# Design review: a minibinder against phage protein GP46

The starting design was a helical minibinder of 70 residues that sat with its first and third helices against phage protein GP46, from Pseudomonadota.

Target sequence: MDALLNPATGDYLLNQSAQGIENEVYVRLVTPLGSYWAEPALGSRLHELRRQKDLPRIAVLAKQYAEQALQPILDANRARRINVAASLARRGWLRLDIDGEDMSGRNLSLIHEVRLA

Starting binder sequence: SLAGVLRMMYELEGKFNALMQKYKDNDDPAEVKRAIREFVEAHAGKYGLTEKDQDFLTGIYVPMHDEAYQ

Predicted starting complex, target first:
């Protein structure tokens, strides 16, 4: 039985594809922390960075905030590793390069951009 | 629940992408938002999404469209 595929009618929670984990990464980064009533711990503080004026600090904080938002994926053993790199790719935009590896060894890769101004 | 939301996003990604392609040239943001909400509502029962889950998922999908076609 292929470890990447659950039975068609079965539970997909333990062996999600890398694409499925990318959806979870996106949701956890885009959601303001505390804004989802059913799971107040879901989300990130990335939206707070629009009020930050110190550009070098934005990149440092963005990496920290993204890592905090994605930690539950690691804690639940749905990914073996998640790496975040933050940069100010162009004027007024924050870029997050997220790469990692799911528990089956498949690579995941996602670019997330946040408008700052 | 988050699990239902994520399962829907994963399983219906192709259908959502097709919907967004259909509206790629649409100038009316309210019509696009309505189409996205209707899409979420039409499939929500299969994934056990409450009305608040549907509002949450709609709020995720609408910016995806805006970013793709701005």
């Amino acid at each position: 039985m292929d470890a990447l595929l659950n039975p068609a009618t079965g539970d997909y929670l333990l062996n999600q594809s890398a694409q499925g984990i990318e959806n979870e990464v996106y949701v956890r980064l885009v959601t303001p922390l505390g804004s989802y009533w059913a799971e107040p711990a879901l989300g990130s503080r990335l939206h707070e960075l629009r009020r930050q004026k110190d550009l070098p600090r934005i990149a440092v904080l963005a990496k920290q905030y993204a890592e905090q938002a994605l930690q539950p994926i690691l804690d639940a053993n749905r990914a073996r590793r998640i790496n975040v790199a933050a940069s100010l790719a162009r004027r007024g935009w924050l870029r997050l390069d997220i790469d990692g590896e799911d528990m089956s060894g498949r690579n995941l890769s996602l670019i997330h951009e946040v408008r700052l101004a | 629940s988050l699990a239902g939301v994520l399962r829907m996003m994963y399983e219906l990604e192709g259908k959502f992408n097709a919907l967004m392609q259909k509206y790629k040239d649409n100038d009316d943001p309210a019509e696009v938002k309505r189409a996205i909400r209707e899409f979420v509502e039409a499939h929500a029962g299969k994934y056990g999404l409450t009305e608040k889950d549907q509002d949450f998922l709609t709020g995720i999908y609408v910016p995806m469209h805006d970013e793709a076609y701005q």

All structures were predicted, and the effect of each change was inferred from a model's assessment of the interface, with nothing measured.

On binder helix 1, Leu2 lay against target Glu39 and Leu42, Leu6 against target Glu24, and Met9 against target Asn23 and Val27. Binder Tyr10 covered target Ser17, Gln19 and Gly20, and binder Glu13 hydrogen-bonded to that same Gln19.

On helix 3, Lys52 met target Trp37, and Asp53 hydrogen-bonded to target Tyr36. Binder Phe56 sat among target Val27, Thr31, Tyr36 and Leu42. Binder Ile60 and Met64 both rested on target Tyr26, with Ile60 also reaching target Val27.

## 1. Glu67Phe

From what the model said, Glu67Phe likely had no effect on binding. The glutamate, near the end of binder helix 3, had only grazed target Tyr26. In a shifted pose, the phenylalanine reached target Asp2, Trp93 and Glu113, but these new contacts brought no net benefit, and the starting design was kept.

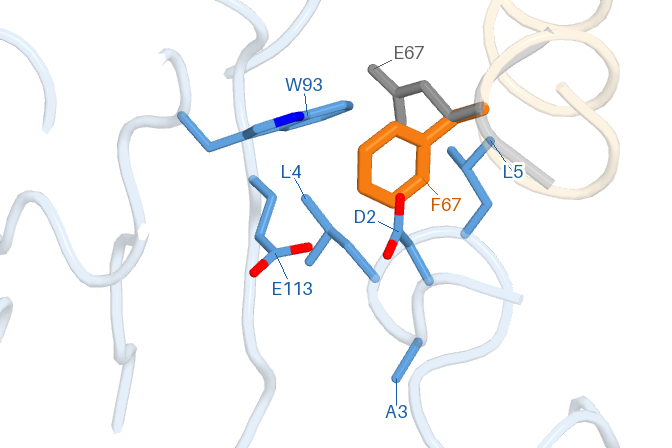
Glu67Phe near target Asp2, Trp93 and Glu113, with the old binder laid onto the new pose; close-ups show the old side chain in gray, the new in orange and target residues in blue. Throughout, dashed lines are the polar contacts of just the one model drawn; some don't hold up in repeat predictions, and the text doesn't count them.

## 2. Leu2Ile and Glu13Tyr

If Leu2Ile and Glu13Tyr were made, binding would probably be compromised, according to the prediction. On binder helix 1, Leu2 had touched target Glu39 and Leu42, and Glu13 had bonded to target Gln19. The new design could not be placed reliably. Isoleucine branches closer to the backbone than leucine and may have fitted less well, but the design did not separate the two changes.

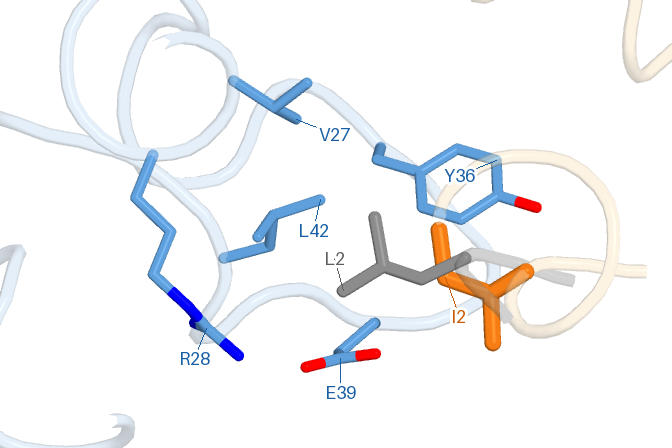
Leu2Ile with target Tyr36, Glu39 and Leu42.

## 3. Leu2Phe and Phe56Met

Together, Leu2Phe and Phe56Met made predicted binding weaker. The original residues had converged on target Leu42 from different binder helices, and their replacements yielded no dependable pose. Both positions stayed hydrophobic, which suggested that shape mattered on this patch, though either change could have been responsible.

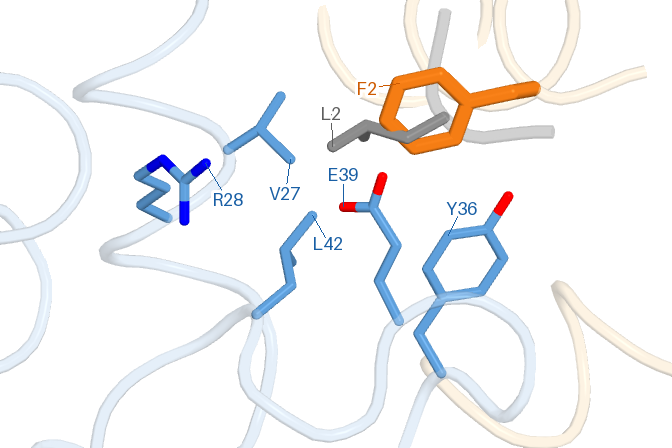
Leu2Phe with target Val27, Tyr36, Glu39 and Leu42.

## 4. Leu2His

The Leu2His substitution reduced the computed affinity for the target. Leucine had offered an aliphatic surface to target Leu42, whereas with histidine the binder's position became uncertain. A flat, polar ring was probably a poor partner for that hydrophobic loop residue.

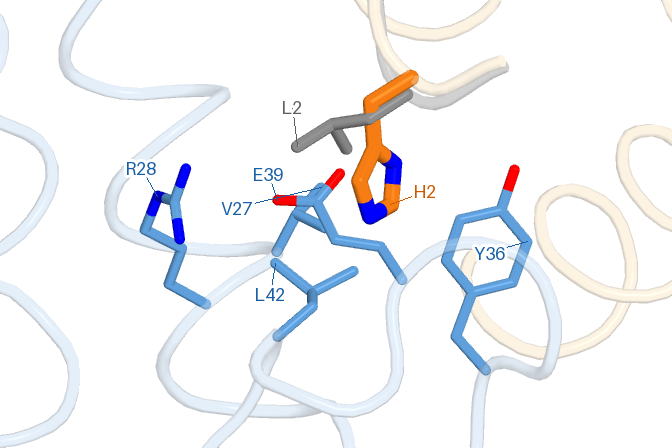
Leu2His laid onto the earlier pose, near target Glu39 and Leu42.

## 5. Met9His

If Met9His were introduced, binding to the target would be expected to weaken. The flexible methionine on binder helix 1 had lain across Asn23 and Val27 of the target helix. No trustworthy arrangement emerged with histidine, whose rigid, more polar ring may have been unable to cover the valine in the same way.

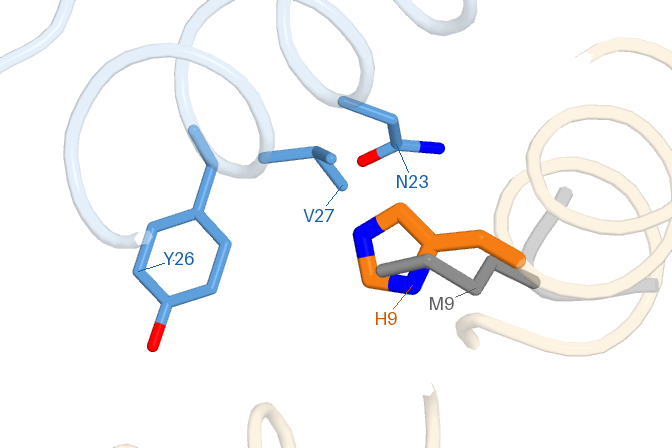
Met9His with target Asn23, Tyr26 and Val27.

## 6. Met9His and Glu13Pro

Met9His combined with Glu13Pro weakened modelled binding. The old side chains had engaged target Asn23, Val27 and Gln19, while the new contacts could not be established. Proline can disrupt a helix, but Met9His had already been unfavorable alone, so any added cost from proline was unknown.

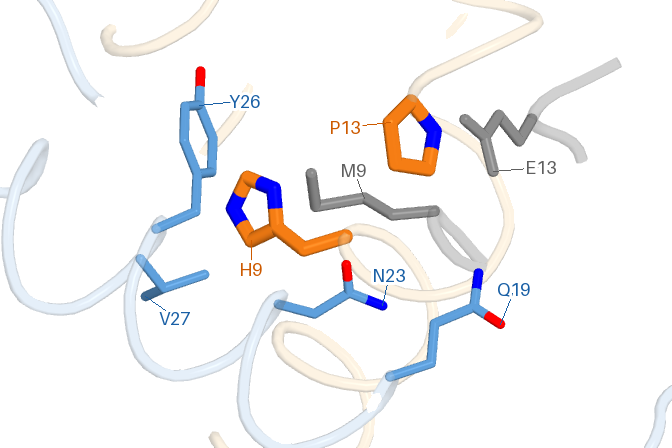
Met9His and Glu13Pro with target Gln19, Asn23 and Val27.

## 7. Glu13Asn and Met64Tyr

The model indicated that Glu13Asn with Met64Tyr likely diminished binding. Binder Glu13 had bonded to target Gln19, and binder Met64 had leaned on target Tyr26. The altered binder found no convincing placement. Asparagine may have been too short or tyrosine too bulky, but their effects could not be told apart.

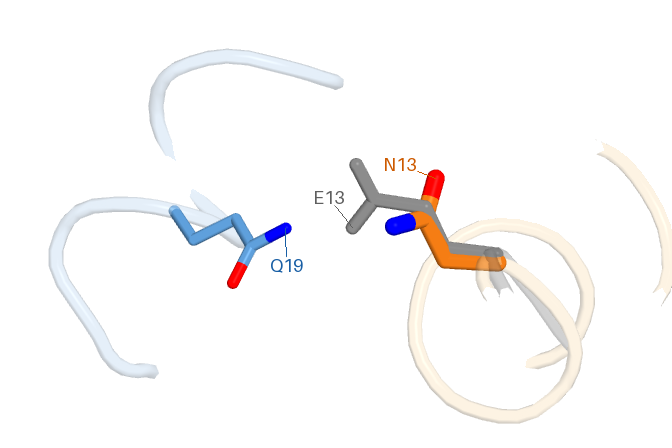
Glu13Asn laid onto the earlier pose, beside target Gln19.

## 8. Glu13Tyr and Lys52Val

If Glu13Tyr and Lys52Val were made, predicted binding would probably be untouched. Binder Tyr13 traded the hydrogen bond to target Gln19 for contact with target Leu14 and Asn15. On helix 3, Val52 kept the lysine's contact with target Trp37 and added target Tyr36.

Neither change was adopted. The tolerance of Tyr13 here pointed toward Leu2Ile as the problem in design 2, although Val52 could have masked a cost.

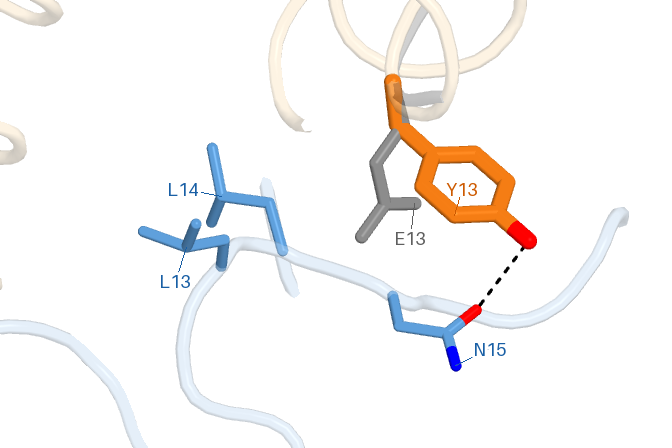
Glu13Tyr near target Leu13, Leu14 and Asn15, with the old binder laid onto the new pose.

## 9. Met9Asn

Met9Asn made computed binding weaker. In place of methionine's contacts with target Asn23 and Val27, the model offered no reliable interface. Asparagine, like histidine, is more polar and has less reach, so both results suggested that this binder position needed a long, nonpolar side chain.

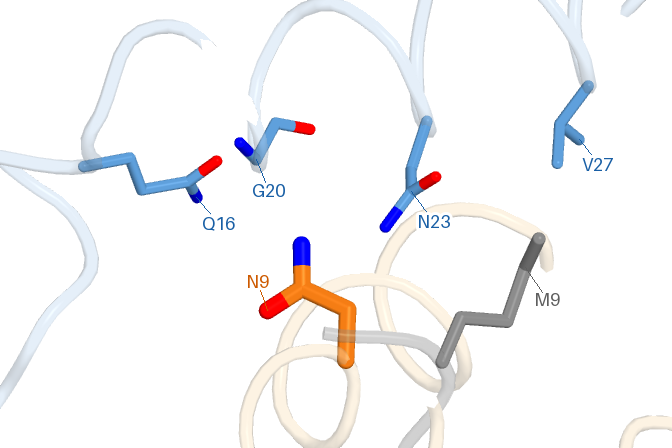
Met9Asn laid onto the earlier pose, near target Asn23 and Val27.

## 10. Asp53Asn

The Asp53Asn substitution reduced predicted affinity. The aspartate on binder helix 3 had hydrogen-bonded to target Tyr36, and with asparagine the pose was left in doubt. The two side chains are nearly the same size, so the loss plausibly came from replacing a charged carboxylate with a neutral amide, a weaker hydrogen-bond acceptor.

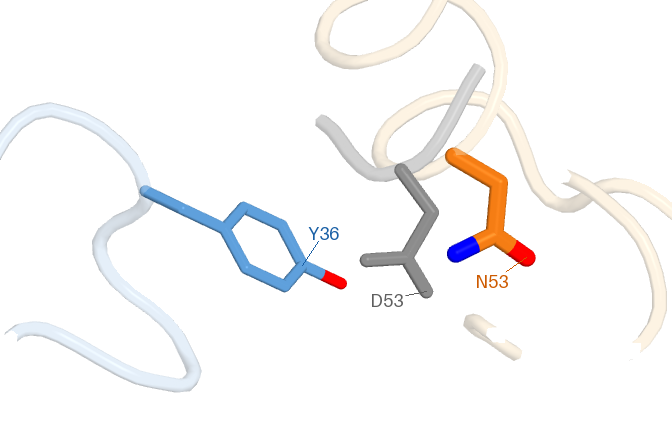
Asp53Asn beside target Tyr36.

## 11. Phe56Thr

If Phe56Thr were introduced, binding would be expected to weaken. The ring on binder helix 3 had bridged Val27 on the target helix and the target's loop residues Thr31, Tyr36 and Leu42. Threonine gave no well-defined complex and was probably too small and polar to span that surface. The starting design remained the best design so far.

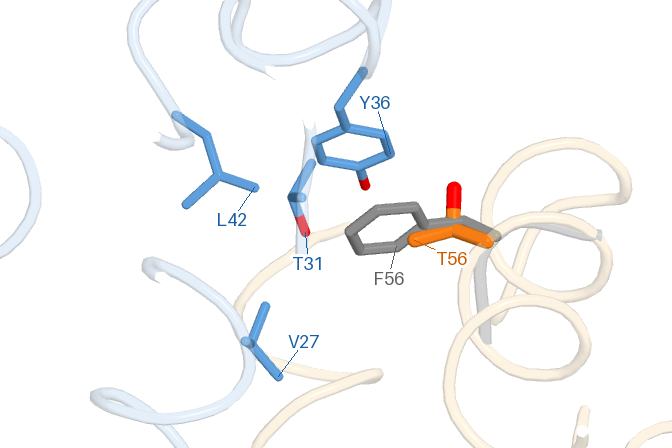
Phe56Thr laid onto the earlier pose, among target Val27, Thr31, Tyr36 and Leu42.

## 12. Tyr10Asn

Tyr10Asn greatly improved predicted binding. The tyrosine on binder helix 1 had rested over target Ser17, Gln19 and Gly20 without hydrogen-bonding to them. In a shifted pose, asparagine tucked against target Ala18 and formed hydrogen bonds to target Asn23 and the backbone of target Ala18 and Gly20.

A compact amide can both donate and accept hydrogen bonds, which probably suited this exposed backbone better than a bulky ring. This became the best design so far.

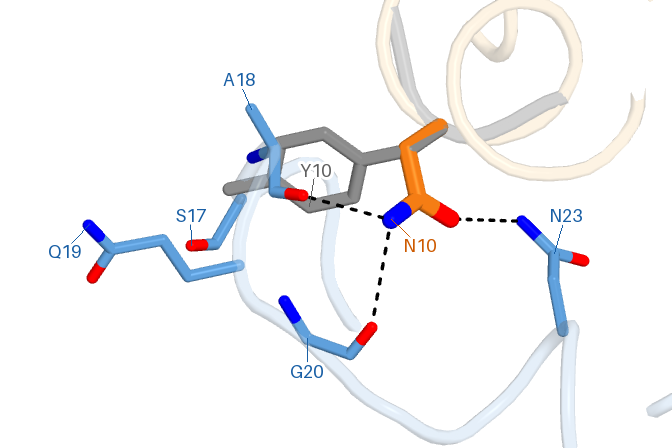
Tyr10Asn with target Ala18, Gly20 and Asn23, with the old binder laid onto the new pose.

## 13. Glu41Ala and Pro63Met

From what the model said, adding Glu41Ala and Pro63Met likely enhanced binding. Position 41, on binder helix 2, had no consistent target contact before or after. Pro63 on helix 3 had none either, but methionine there reached target Val30. The pose moved, and binder Glu67 now lay against target Tyr26 and hydrogen-bonded to it.

Added hydrophobic contact and removal of a proline from a helix were plausible explanations, although neither change was tested alone. Both were carried forward with Asn10.

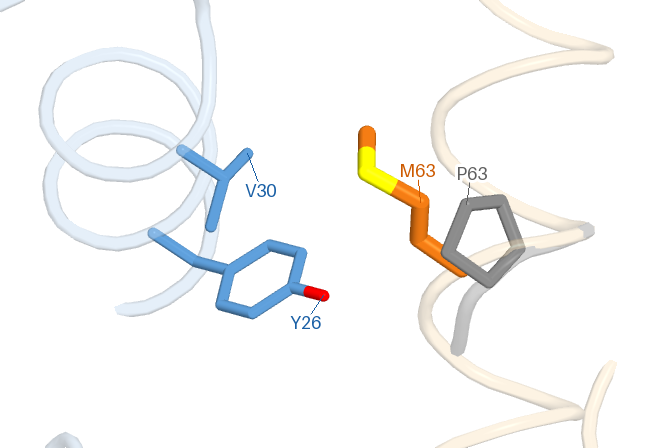
Pro63Met with target Tyr26 and Val30.

## 14. Glu13Phe

If Glu13Phe were made in the best design so far, modelled binding would probably be compromised. By now, binder Glu13 only brushed target Asn23. Phenylalanine contacted target Asn15, Gln16 and Ser17, and the pose shifted. The ring may have suited these polar neighbors poorly, but tyrosine had been tolerated in a different background, and the contacts did not settle the cause. The change was dropped.

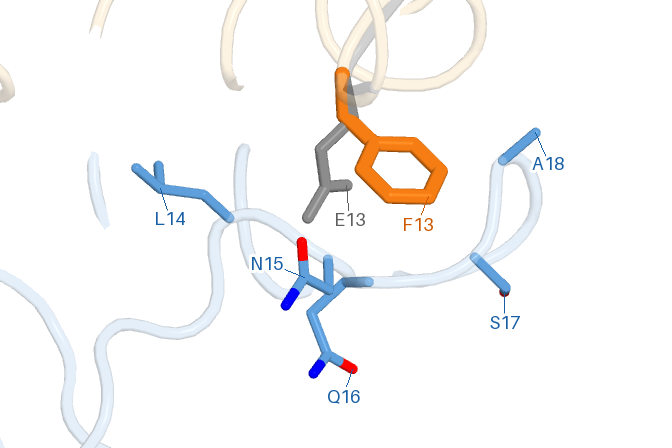
Glu13Phe near target Asn15, Gln16 and Ser17, with the old binder laid onto the new pose.

## 15. Thr50Pro

Thr50Pro made predicted binding stronger. The threonine, in the binder loop before helix 3, had made no lasting contact, whereas proline lay against target Trp37. Binder Asp53 gained a hydrogen bond to that tryptophan and closer contact with target Tyr36. Binder Leu2 lost touch with target Glu39 but gained a backbone hydrogen bond to target Tyr36.

Proline rings pair well with aromatic faces, and this one may also have stiffened the loop. The change was carried forward.

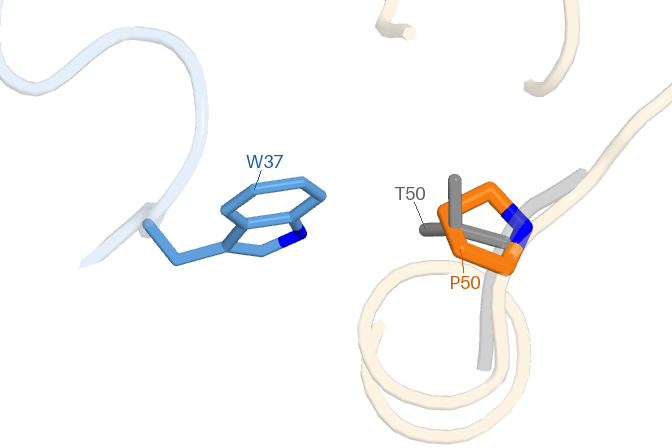
Thr50Pro beside target Trp37.

## 16. Met64Gln

The Met64Gln substitution was neutral with respect to computed affinity. Glutamine on binder helix 3 rested on target Tyr26 as methionine had, suggesting that a flexible side chain of similar length sufficed. Elsewhere, binder Leu6 picked up target Asn23, while binder Phe56 lost target Leu42. Methionine was retained.

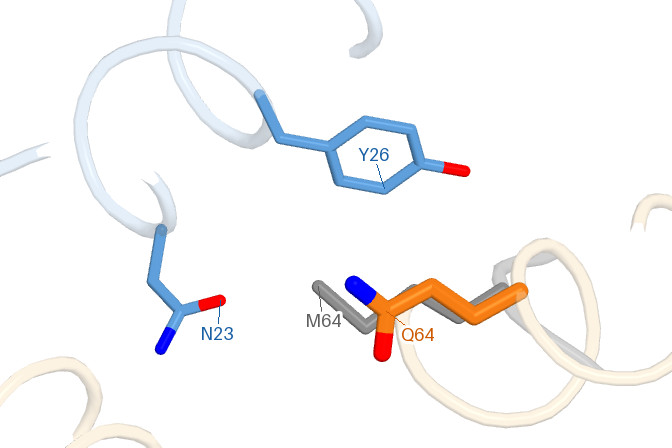
Met64Gln with target Asn23 and Tyr26.

## 17. Asn10Met and Glu67Tyr

If Asn10Met and Glu67Tyr were introduced, binding would be predicted to weaken. Binder Met10 lacked the asparagine's hydrogen bonds and only skimmed target Gln16, Gln19 and Asn23. Binder Tyr67 left target Tyr26 to bond with target Glu113. As the pose shifted, binder Leu6 lost target Val27 and binder Phe56 lost target Leu42.

Given design 12, losing Asn10 was a likely cause, though Tyr67 could have contributed. Neither change was kept.

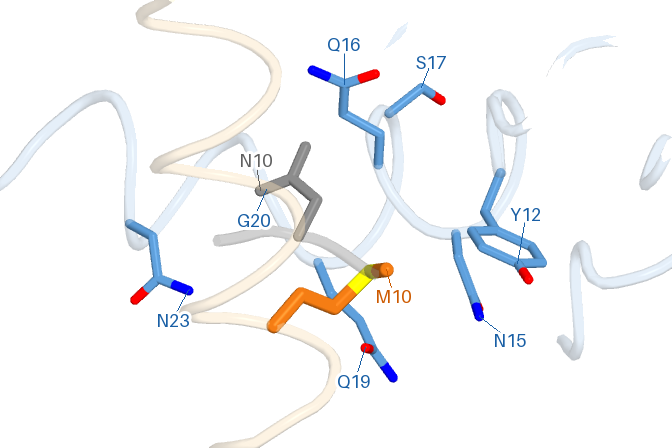
Asn10Met with target Gln16, Gln19, Gly20 and Asn23.

## The final design and what GP46 wants from a binder

The best design overall was design 15, carrying Tyr10Asn, Glu41Ala, Thr50Pro and Pro63Met. It was predicted to bind far better than the starting design, and its interface was modelled with confidence.

Final binder sequence: SLAGVLRMMNELEGKFNALMQKYKDNDDPAEVKRAIREFVAAHAGKYGLPEKDQDFLTGIYVMMHDEAYQ

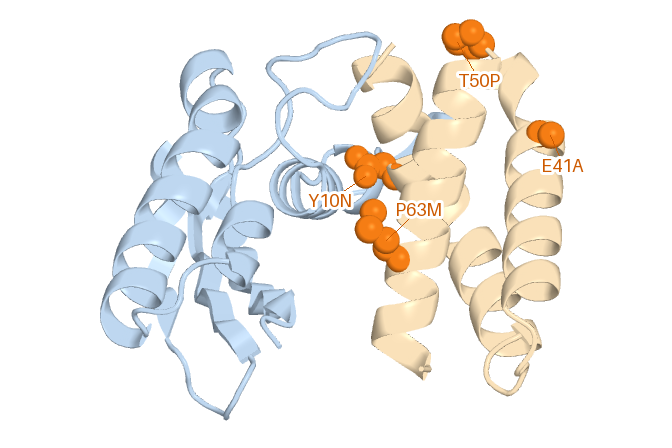
The final complex, with the target in pale blue, the binder in pale orange and the side chains that differ from the start as orange spheres.

The predictions favored a hydrophobic center flanked by well-placed hydrogen bonds. In the center, they preferred leucine at binder position 2 against target Leu42, a long nonpolar methionine at 9 over target Val27, and a phenylalanine ring at 56 between the target's helix and loop. Binder Leu6 and Ile60 also contacted target Val27 but were never varied.

On one flank, the largest predicted gain came from a small amide at binder position 10, bonding to target Asn23 and the backbone of target Ala18 and Gly20. On the other, target Tyr36 and Trp37 were best served by a carboxylate at binder position 53 and a proline at 50. Methionine at 63, against target Val30, was favored in combination with binder Ala41.

The predictions argued against polar replacements at binder positions 2, 9 and 56, and against an amide at 53. Position 64 accepted glutamine, and position 52 accepted valine alongside Tyr13. No design with an aromatic residue at binder position 13 or 67 improved predicted binding, even when the ring reached new target surface.